The target was the tail completion protein.

Target sequence: MAGTSRDTKALVMAALAAALPSTEVVSTVPYANGDPPDPLVLVIATGGQGQHHRVLSTGQVTIDSFAPTTGQAMRLALRVDAVINALVAGHDWPVTKVTGNAPAESPDPTITAARATATYQITTRNQP

Starting minibinder sequence: SLRRIERLLDRIEGAPYVPEEARELIAQVRQLIGQLRSGRFGERARRIIRRAIRKFLRQILRLFREAQRRNQ

Computed backbone of the complex, before any changes:
């Protein structure tokens, strides 16, 4: 009996927004010909396995962390990494599994802000 | 309350010149409200989600007000 898949991006954005009170968390970059606000975290839904095992869904998110320097961007990305990996702890969230890669430096030559990126697969229980 | 938040979002979405970034955040807030109503979160996660909703509302209002000023 399958339920409805959860919006993984919405849950991830909520966890990050709460954990990073001085950092904007967004799902689209709202600027033209300029740098993103500093600091900034961008969350993009990038697919994933979808529904499986009748009651689970795995969504994939790619998360970009922006800051003035590479070191600052990597530190922000590591804070993001800790928040995402904590979603499985304590059964507060309907998250049963998190996998992903370590944050990587990912400079964008068209902007002056530094960027670090990571991709995560997040398995959640379906909504009834 | 969540109903008051939803009514505020309805008013914003009905206004002219709503930026895409605000529309995207509104969609995220509506998803979170729906998920809170379904249950299946521990109390800590529910508090975290409510805190995030408040932060997103501040972002939405900031984006909305700036867009209105640019188009006045």
């Amino acid at each position: 009996m399958a339920g409805t898949s959860r919006d993984t991006k919405a849950l991830v954005m909520a966890a990050l927004a709460a954990a990073l009170p001085s950092t904007e968390v967004v799902s689209t970059v709202p600027y033209a010909n300029g740098d993103p606000p500093d600091p900034l975290v961008l969350v993009i839904a990038t697919g994933g396995q979808g529904q499986h095992h009748r009651v689970l869904s795995t969504g994939q998110v790619t998360i970009d962390s922006f800051a003035p320097t590479t070191g600052q961007a990597m530190r922000l990305a590591l804070r993001v990494d800790a928040v995402i990996n904590a979603l499985v702890a304590g059964h507060d969230w309907p998250v049963t599994k998190v996998t992903g890669n370590a944050p990587a430096e990912s400079p964008d030559p068209t902007i002056t802000a530094a960027r670090a990126t990571a991709t995560y697969q997040i398995t959640t229980r379906n909504q009834p | 309350s969540l109903r008051r938040i939803e009514r505020l979002l309805d008013r914003i979405e009905g206004a002219p010149y709503v930026p895409e970034e605000a529309r995207e955040l509104i969609a995220q807030v509506r998803q979170l409200i729906g998920q809170l109503r379904s249950g299946r979160f521990g109390e800590r996660a529910r508090r975290i989600i409510r805190r995030a909703i408040r932060k997103f509302l501040r972002q939405i209002l900031r984006l909305f007000r700036e867009a209105q000023r640019r188009n006045q």

All structures and changes in binding described here came from prediction, not measurement.

## Candidate 1: Leu32→Asn

Leu32→Asn, in the binder's second helix, scored far below the starting design. Leucine had rested against Ala10, Leu11 and Ala14 on a target helix. With asparagine, the binder could not be placed reliably, leaving no new contacts to interpret. The starting design remained the current lead.

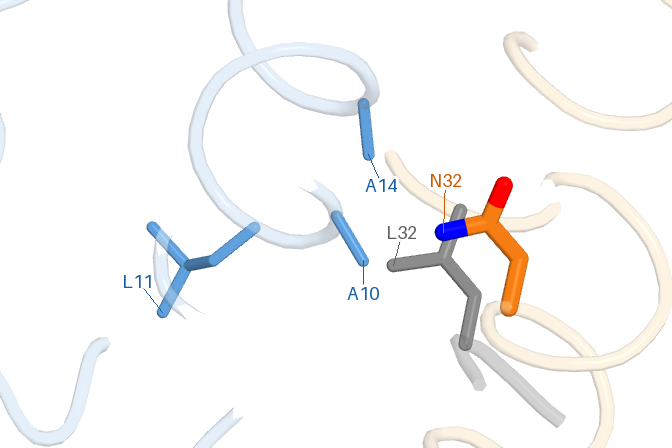
Leu32→Asn near target Ala10, Leu11 and Ala14, with the old side chain gray, the new one orange and target residues blue. Each close-up shows one of several predicted models, with close polar atoms joined by dashes; some don't hold up in repeat predictions, and the text doesn't count them.

## Candidate 2: Phe41→Ala

Predicted affinity decreased with Phe41→Ala, in the loop between the binder's second and third helices. The ring had covered target Leu11, Trp93 and Pro94, whereas alanine found no consistent partner. The binder shifted, gaining a salt bridge from its Arg44 to target Asp92 but losing contacts with target Asp7, Ala10 and Met13. The ring probably helped anchor the pose.

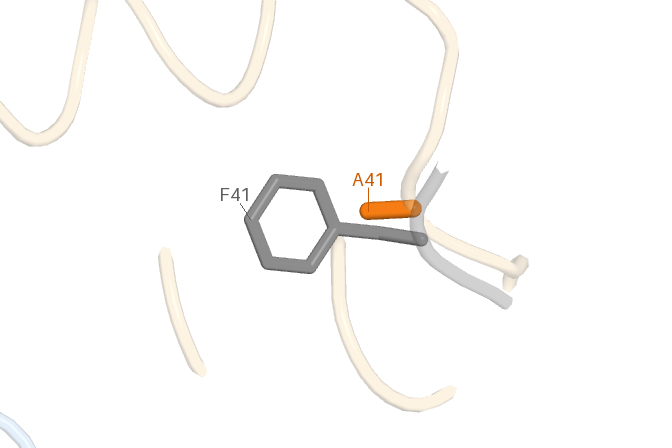
Phe41→Ala, with the old binder superimposed on the new pose.

## Candidate 3: Arg51→Glu

Arg51→Glu, in the binder's third helix, scored about level with the current lead and was not kept. Both side chains only grazed target Ala18, which may explain why this design tolerated the charge reversal.

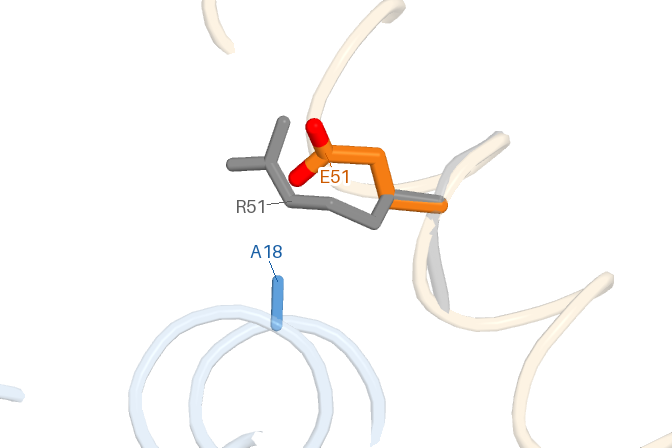
Arg51→Glu beside target Ala18.

## Candidate 4: Gln35→Phe

The predicted effect of Gln35→Phe, in the binder's second helix, was positive. Glutamine had hydrogen-bonded to target Arg6 and touched Leu11; phenylalanine lay across target Asp7, Ala10 and Leu11. Broader coverage by the flat, nonpolar ring apparently outweighed both the lost bond and the withdrawal of binder Leu32 and Phe41 from target Leu11. This candidate became the current lead.

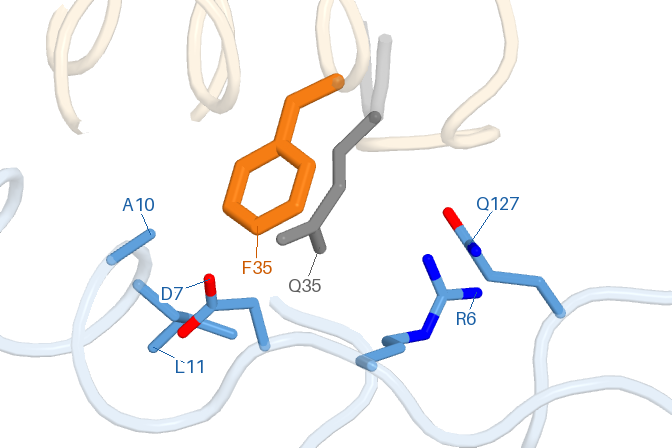
Gln35→Phe with target Arg6, Asp7, Ala10, Leu11 and Gln127.

## Candidate 5: Lys55→Tyr

With Lys55→Tyr in its third helix, the binder was predicted to bind far worse. Lysine had leaned on target Ala17 and hydrogen-bonded to the backbone of Ala17, Leu20 and Thr23. Tyrosine bonded to the backbone of target Val25 instead. An ammonium group can satisfy several carbonyls where a helix ends, a role that a single hydroxyl probably could not fill.

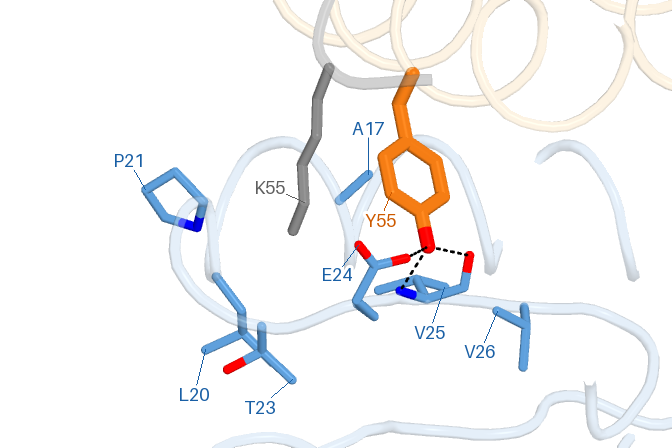
Lys55→Tyr near target Ala17, Leu20, Thr23 and Val25.

## Candidate 6: Leu32→Val

Leu32→Val, in the binder's second helix, was computed to be strongly unfavorable. Valine met target Ala10 and Ala14 just as leucine had, so the local contacts did not explain the drop. Elsewhere, some contacts formed while others disappeared, including that of binder Glu24 with target Thr28.

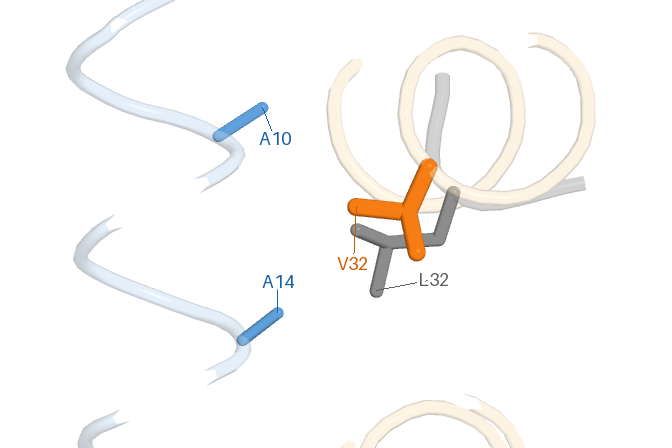
Leu32→Val beside target Ala10 and Ala14.

## Candidate 7: Gln28→Phe

Predicted affinity decreased sharply with Gln28→Phe, in the binder's second helix. Glutamine had touched target Met13, and the ring reached Lys9, Ala10 and Ser27 as well. However, binder Glu24 lost target Thr28, and binder Phe56 lost target Val25. The ring may have been too bulky to let the neighboring surfaces close together.

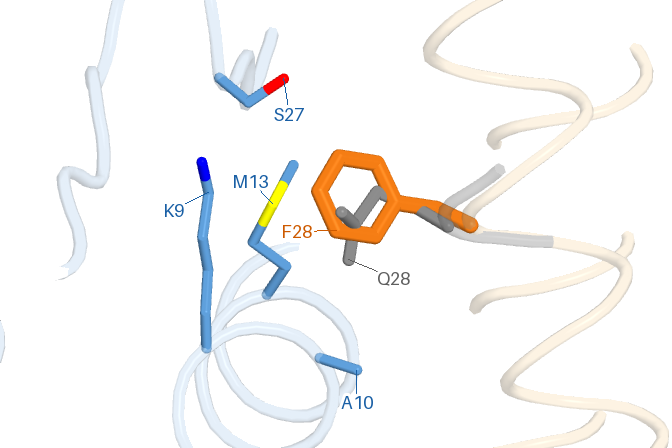
Gln28→Phe among target Lys9, Ala10, Met13 and Ser27.

## Candidate 8: Gly39→Trp

The binder loop replacement Gly39→Trp scored below the current lead. Glycine had made no lasting contact, and tryptophan merely brushed target Arg6, although binder Ser38 gained a hydrogen bond to target Gln127. The loop may have given up glycine's backbone freedom for little packing in return.

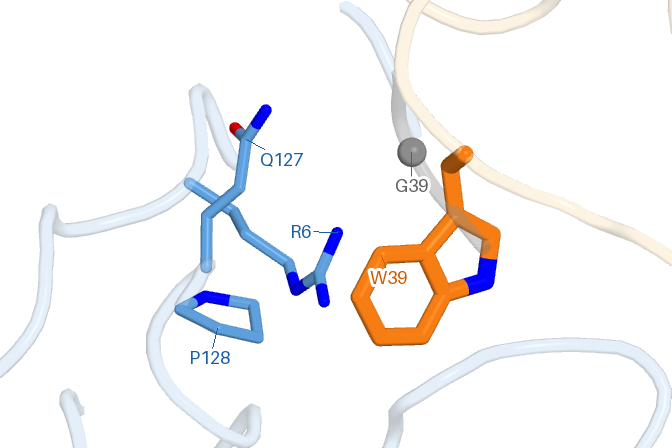
Gly39→Trp near target Arg6, Gln127 and Pro128.

## Candidate 9: Phe35→Ile

Phe35→Ile, in the binder's second helix, had a negative predicted effect. Isoleucine retained target Leu11 but not Asp7 or Ala10, and gains elsewhere, such as binder Phe41 returning to target Leu11, did not compensate. This suggested that the ring's reach mattered beyond hydrophobicity alone.

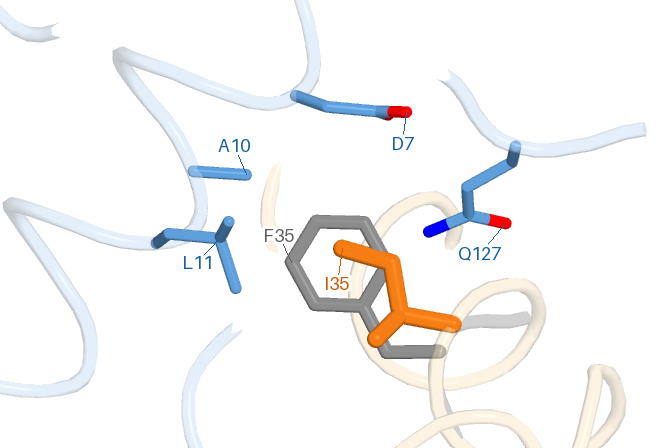
Phe35→Ile with target Asp7, Ala10, Leu11 and Gln127.

## Candidate 10: Phe56→Leu

Phe56→Leu, in the binder's third helix, scored far below the current lead. Phenylalanine had spanned a nonpolar patch formed by target Met13, Ala17 and Val25. The leucine variant gave no dependable model of the complex, perhaps because the smaller side chain could not bridge the target's helix and strand.

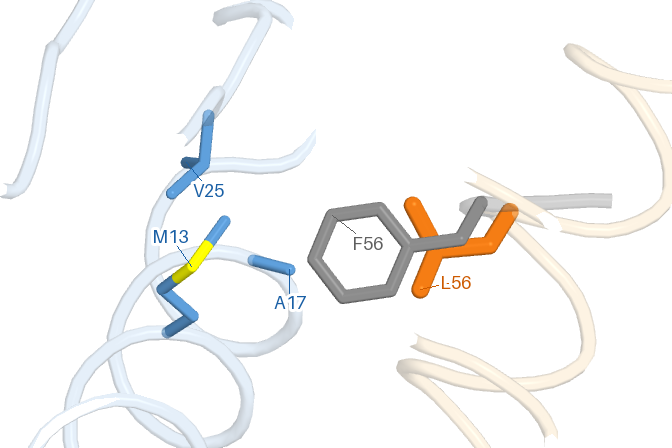
Phe56→Leu near target Met13, Ala17 and Val25.

## Candidate 11: Leu25→Met

Predicted affinity was essentially unchanged by Leu25→Met, in the binder's second helix. Leucine had skimmed target Met13 and Val25, and methionine was similarly marginal against Val25 and Val26. Neither appeared to contribute much, and leucine stayed.

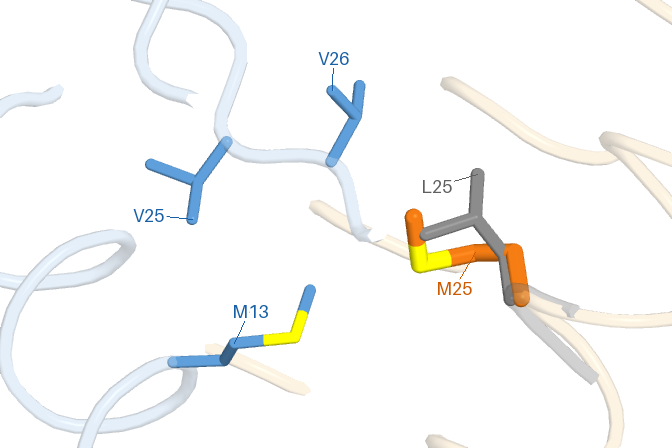
Leu25→Met beside target Met13, Val25 and Val26.

## Candidate 12: Leu32→Asn

Leu32→Asn, now made in a binder carrying Phe35, was computed to be favorable. Asparagine touched target Ala10 and Ala14 more lightly than leucine had, while binder Gln28 gained packing against target Ala10 and a hydrogen bond to its backbone. Only Phe35 distinguished this design from candidate 1; its ring may have secured the patch enough to make leucine dispensable. The candidate became the current lead.

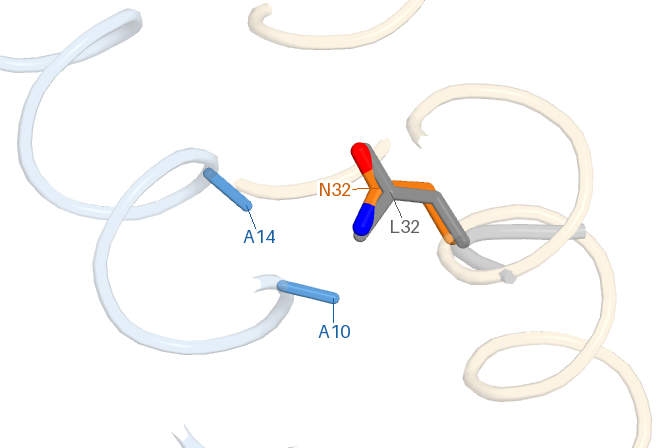
Leu32→Asn beside target Ala10 and Ala14.

## Candidate 13: Arg40→Leu

The predicted effect of Arg40→Leu, in the binder's loop, was strongly negative. Arginine had only just reached target Arg6, whereas leucine settled against Arg6, Gln127 and Pro128. Binder Gln28, however, lost its hydrogen bond to target Ala10. The added loop packing may have disturbed the second helix's fit.

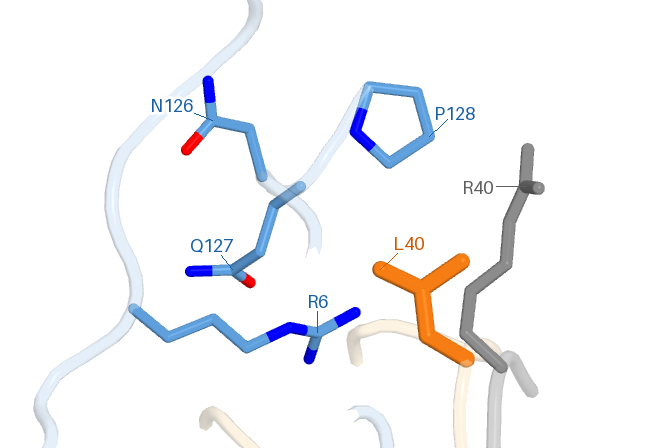
Arg40→Leu with target Arg6, Asn126, Gln127 and Pro128.

## Candidate 14: Arg51→Glu

The current lead with Arg51→Glu in its third helix was predicted to bind far worse. Arginine had by now been resting against target Ala18, and glutamate left the binder's placement uncertain. The same replacement had been neutral in candidate 3, so the binder with Phe35 and Asn32 seemed to depend more on this arginine.

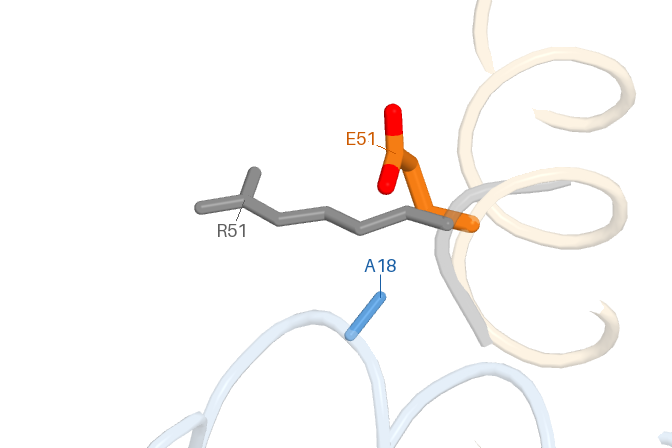
Arg51→Glu near target Ala18.

## Candidate 15: Gln28→Val

Predicted affinity increased with Gln28→Val, in the binder's second helix. Valine gave up the hydrogen bond to target Ala10 but kept the packing against Ala10 and Met13. Hydrogen bonds appeared from the backbone of binder Arg44 to target Asp92, and from binder Gln59 to the backbone of target Val25. A compact nonpolar group probably suited this spot better than the earlier ring. This candidate became the current lead.

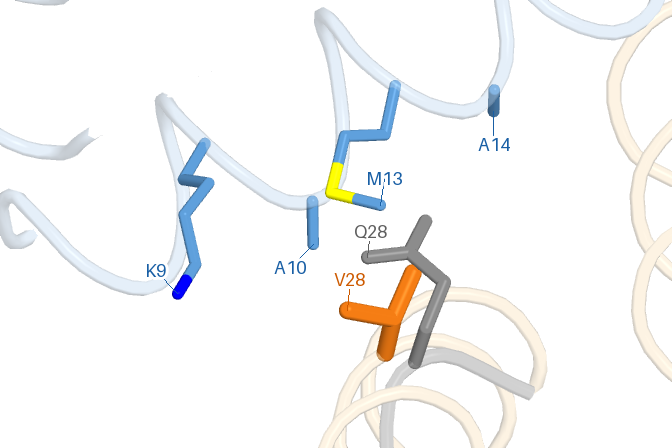
Gln28→Val among target Lys9, Ala10, Met13 and Ala14.

## Candidate 16: Asn32→Arg

Asn32→Arg, in the binder's second helix, was computed to be highly unfavorable. Asparagine had hydrogen-bonded to the backbone of target Ala10, while arginine yielded no trustworthy pose. A long, charged side chain was probably hard to accommodate so close to the target helix.

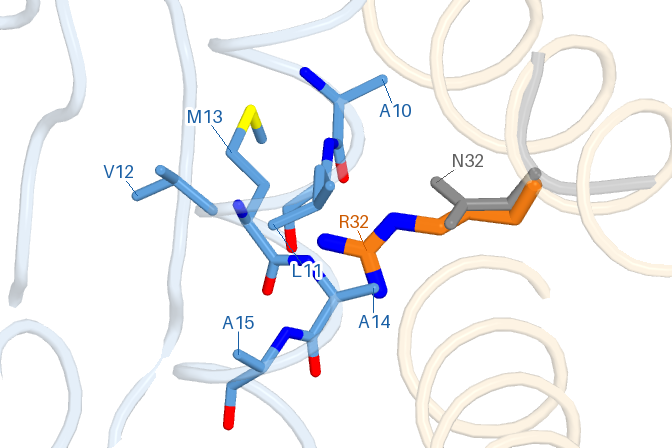
Asn32→Arg overlaid on the earlier pose, beside target Ala10 through Ala15.

## Candidate 17: Arg40→Met

Arg40→Met, in the binder's loop, scored below the current lead. Arginine had lain along the target's terminal Asn126, Gln127 and Pro128; methionine met target Pro94 instead, and binder Arg44 lost its bond to target Asp92. Together with the leucine result, this suggested that arginine suited the largely polar tail better than a hydrophobic residue did.

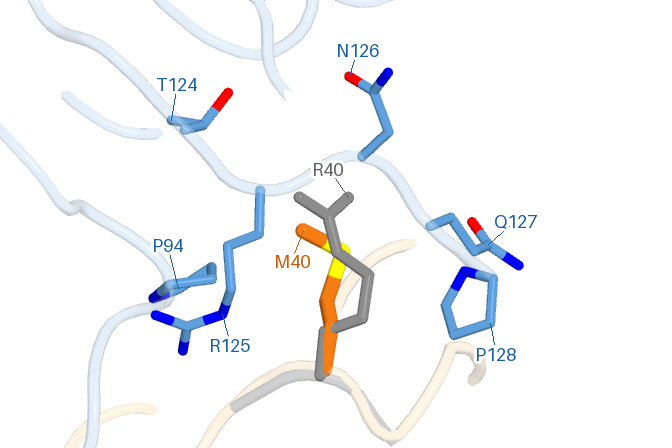
Arg40→Met with target Pro94 and Thr124 through Pro128.

## Candidate 18: Ala45→Phe

Ala45→Phe, early in the binder's third helix, decreased predicted affinity. Alanine had sat against target Asp92 and Trp93, whereas phenylalanine contacted Leu11 and Trp93. Binder Ile49 lost target Trp93, and binder Arg44 lost its bond to target Asp92, suggesting that the ring crowded a close fit. Alanine was retained.

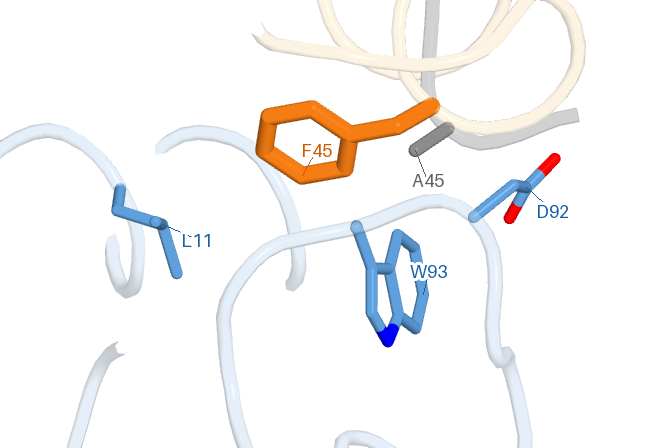
Ala45→Phe near target Leu11, Asp92 and Trp93.

## The final design

Candidate 15 was the best overall. It carried Gln28→Val + Leu32→Asn + Gln35→Phe and scored far above the starting design, with a confidently predicted interface.

Final sequence: SLRRIERLLDRIEGAPYVPEEARELIAVVRQNIGFLRSGRFGERARRIIRRAIRKFLRQILRLFREAQRRNQ

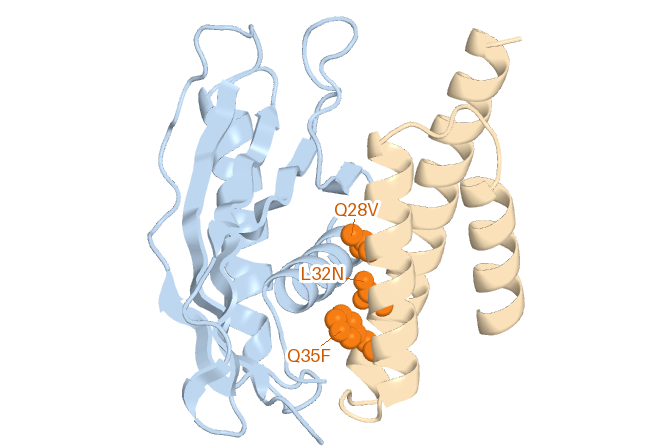
The final complex, with the target pale blue, the binder pale orange and the side chains changed from the start as orange spheres.

## What the predictions favored

Along the target helix from Asp7 to Ala14, the predictions favored an aromatic ring at binder position 35 and a compact nonpolar residue at 28. Asparagine helped at 32, but only with Phe35 present. Binder Phe41 and the small Ala45 suited the patch around target Trp93, while binder Phe56 covered target Met13 and Ala17.

Among the binder's polar residues, the predictions favored Lys55 for bonding to the target backbone, Arg40 beside the target's tail and Arg51 against target Ala18. Hydrogen bonds from binder Gly42 and Gln59 to target Asp92 and Val25, respectively, and a salt bridge from binder Arg62 to target Glu24 also appeared in the final model, though those positions were never varied.

The predictions argued against bulky side chains at binder positions 28, 39 and 45, smaller substitutes for the phenylalanines at 35, 41 and 56, and hydrophobic residues at 40. Valine or arginine at 32, tyrosine at 55 and, once Phe35 and Asn32 were in place, glutamate at 51 were also disfavored.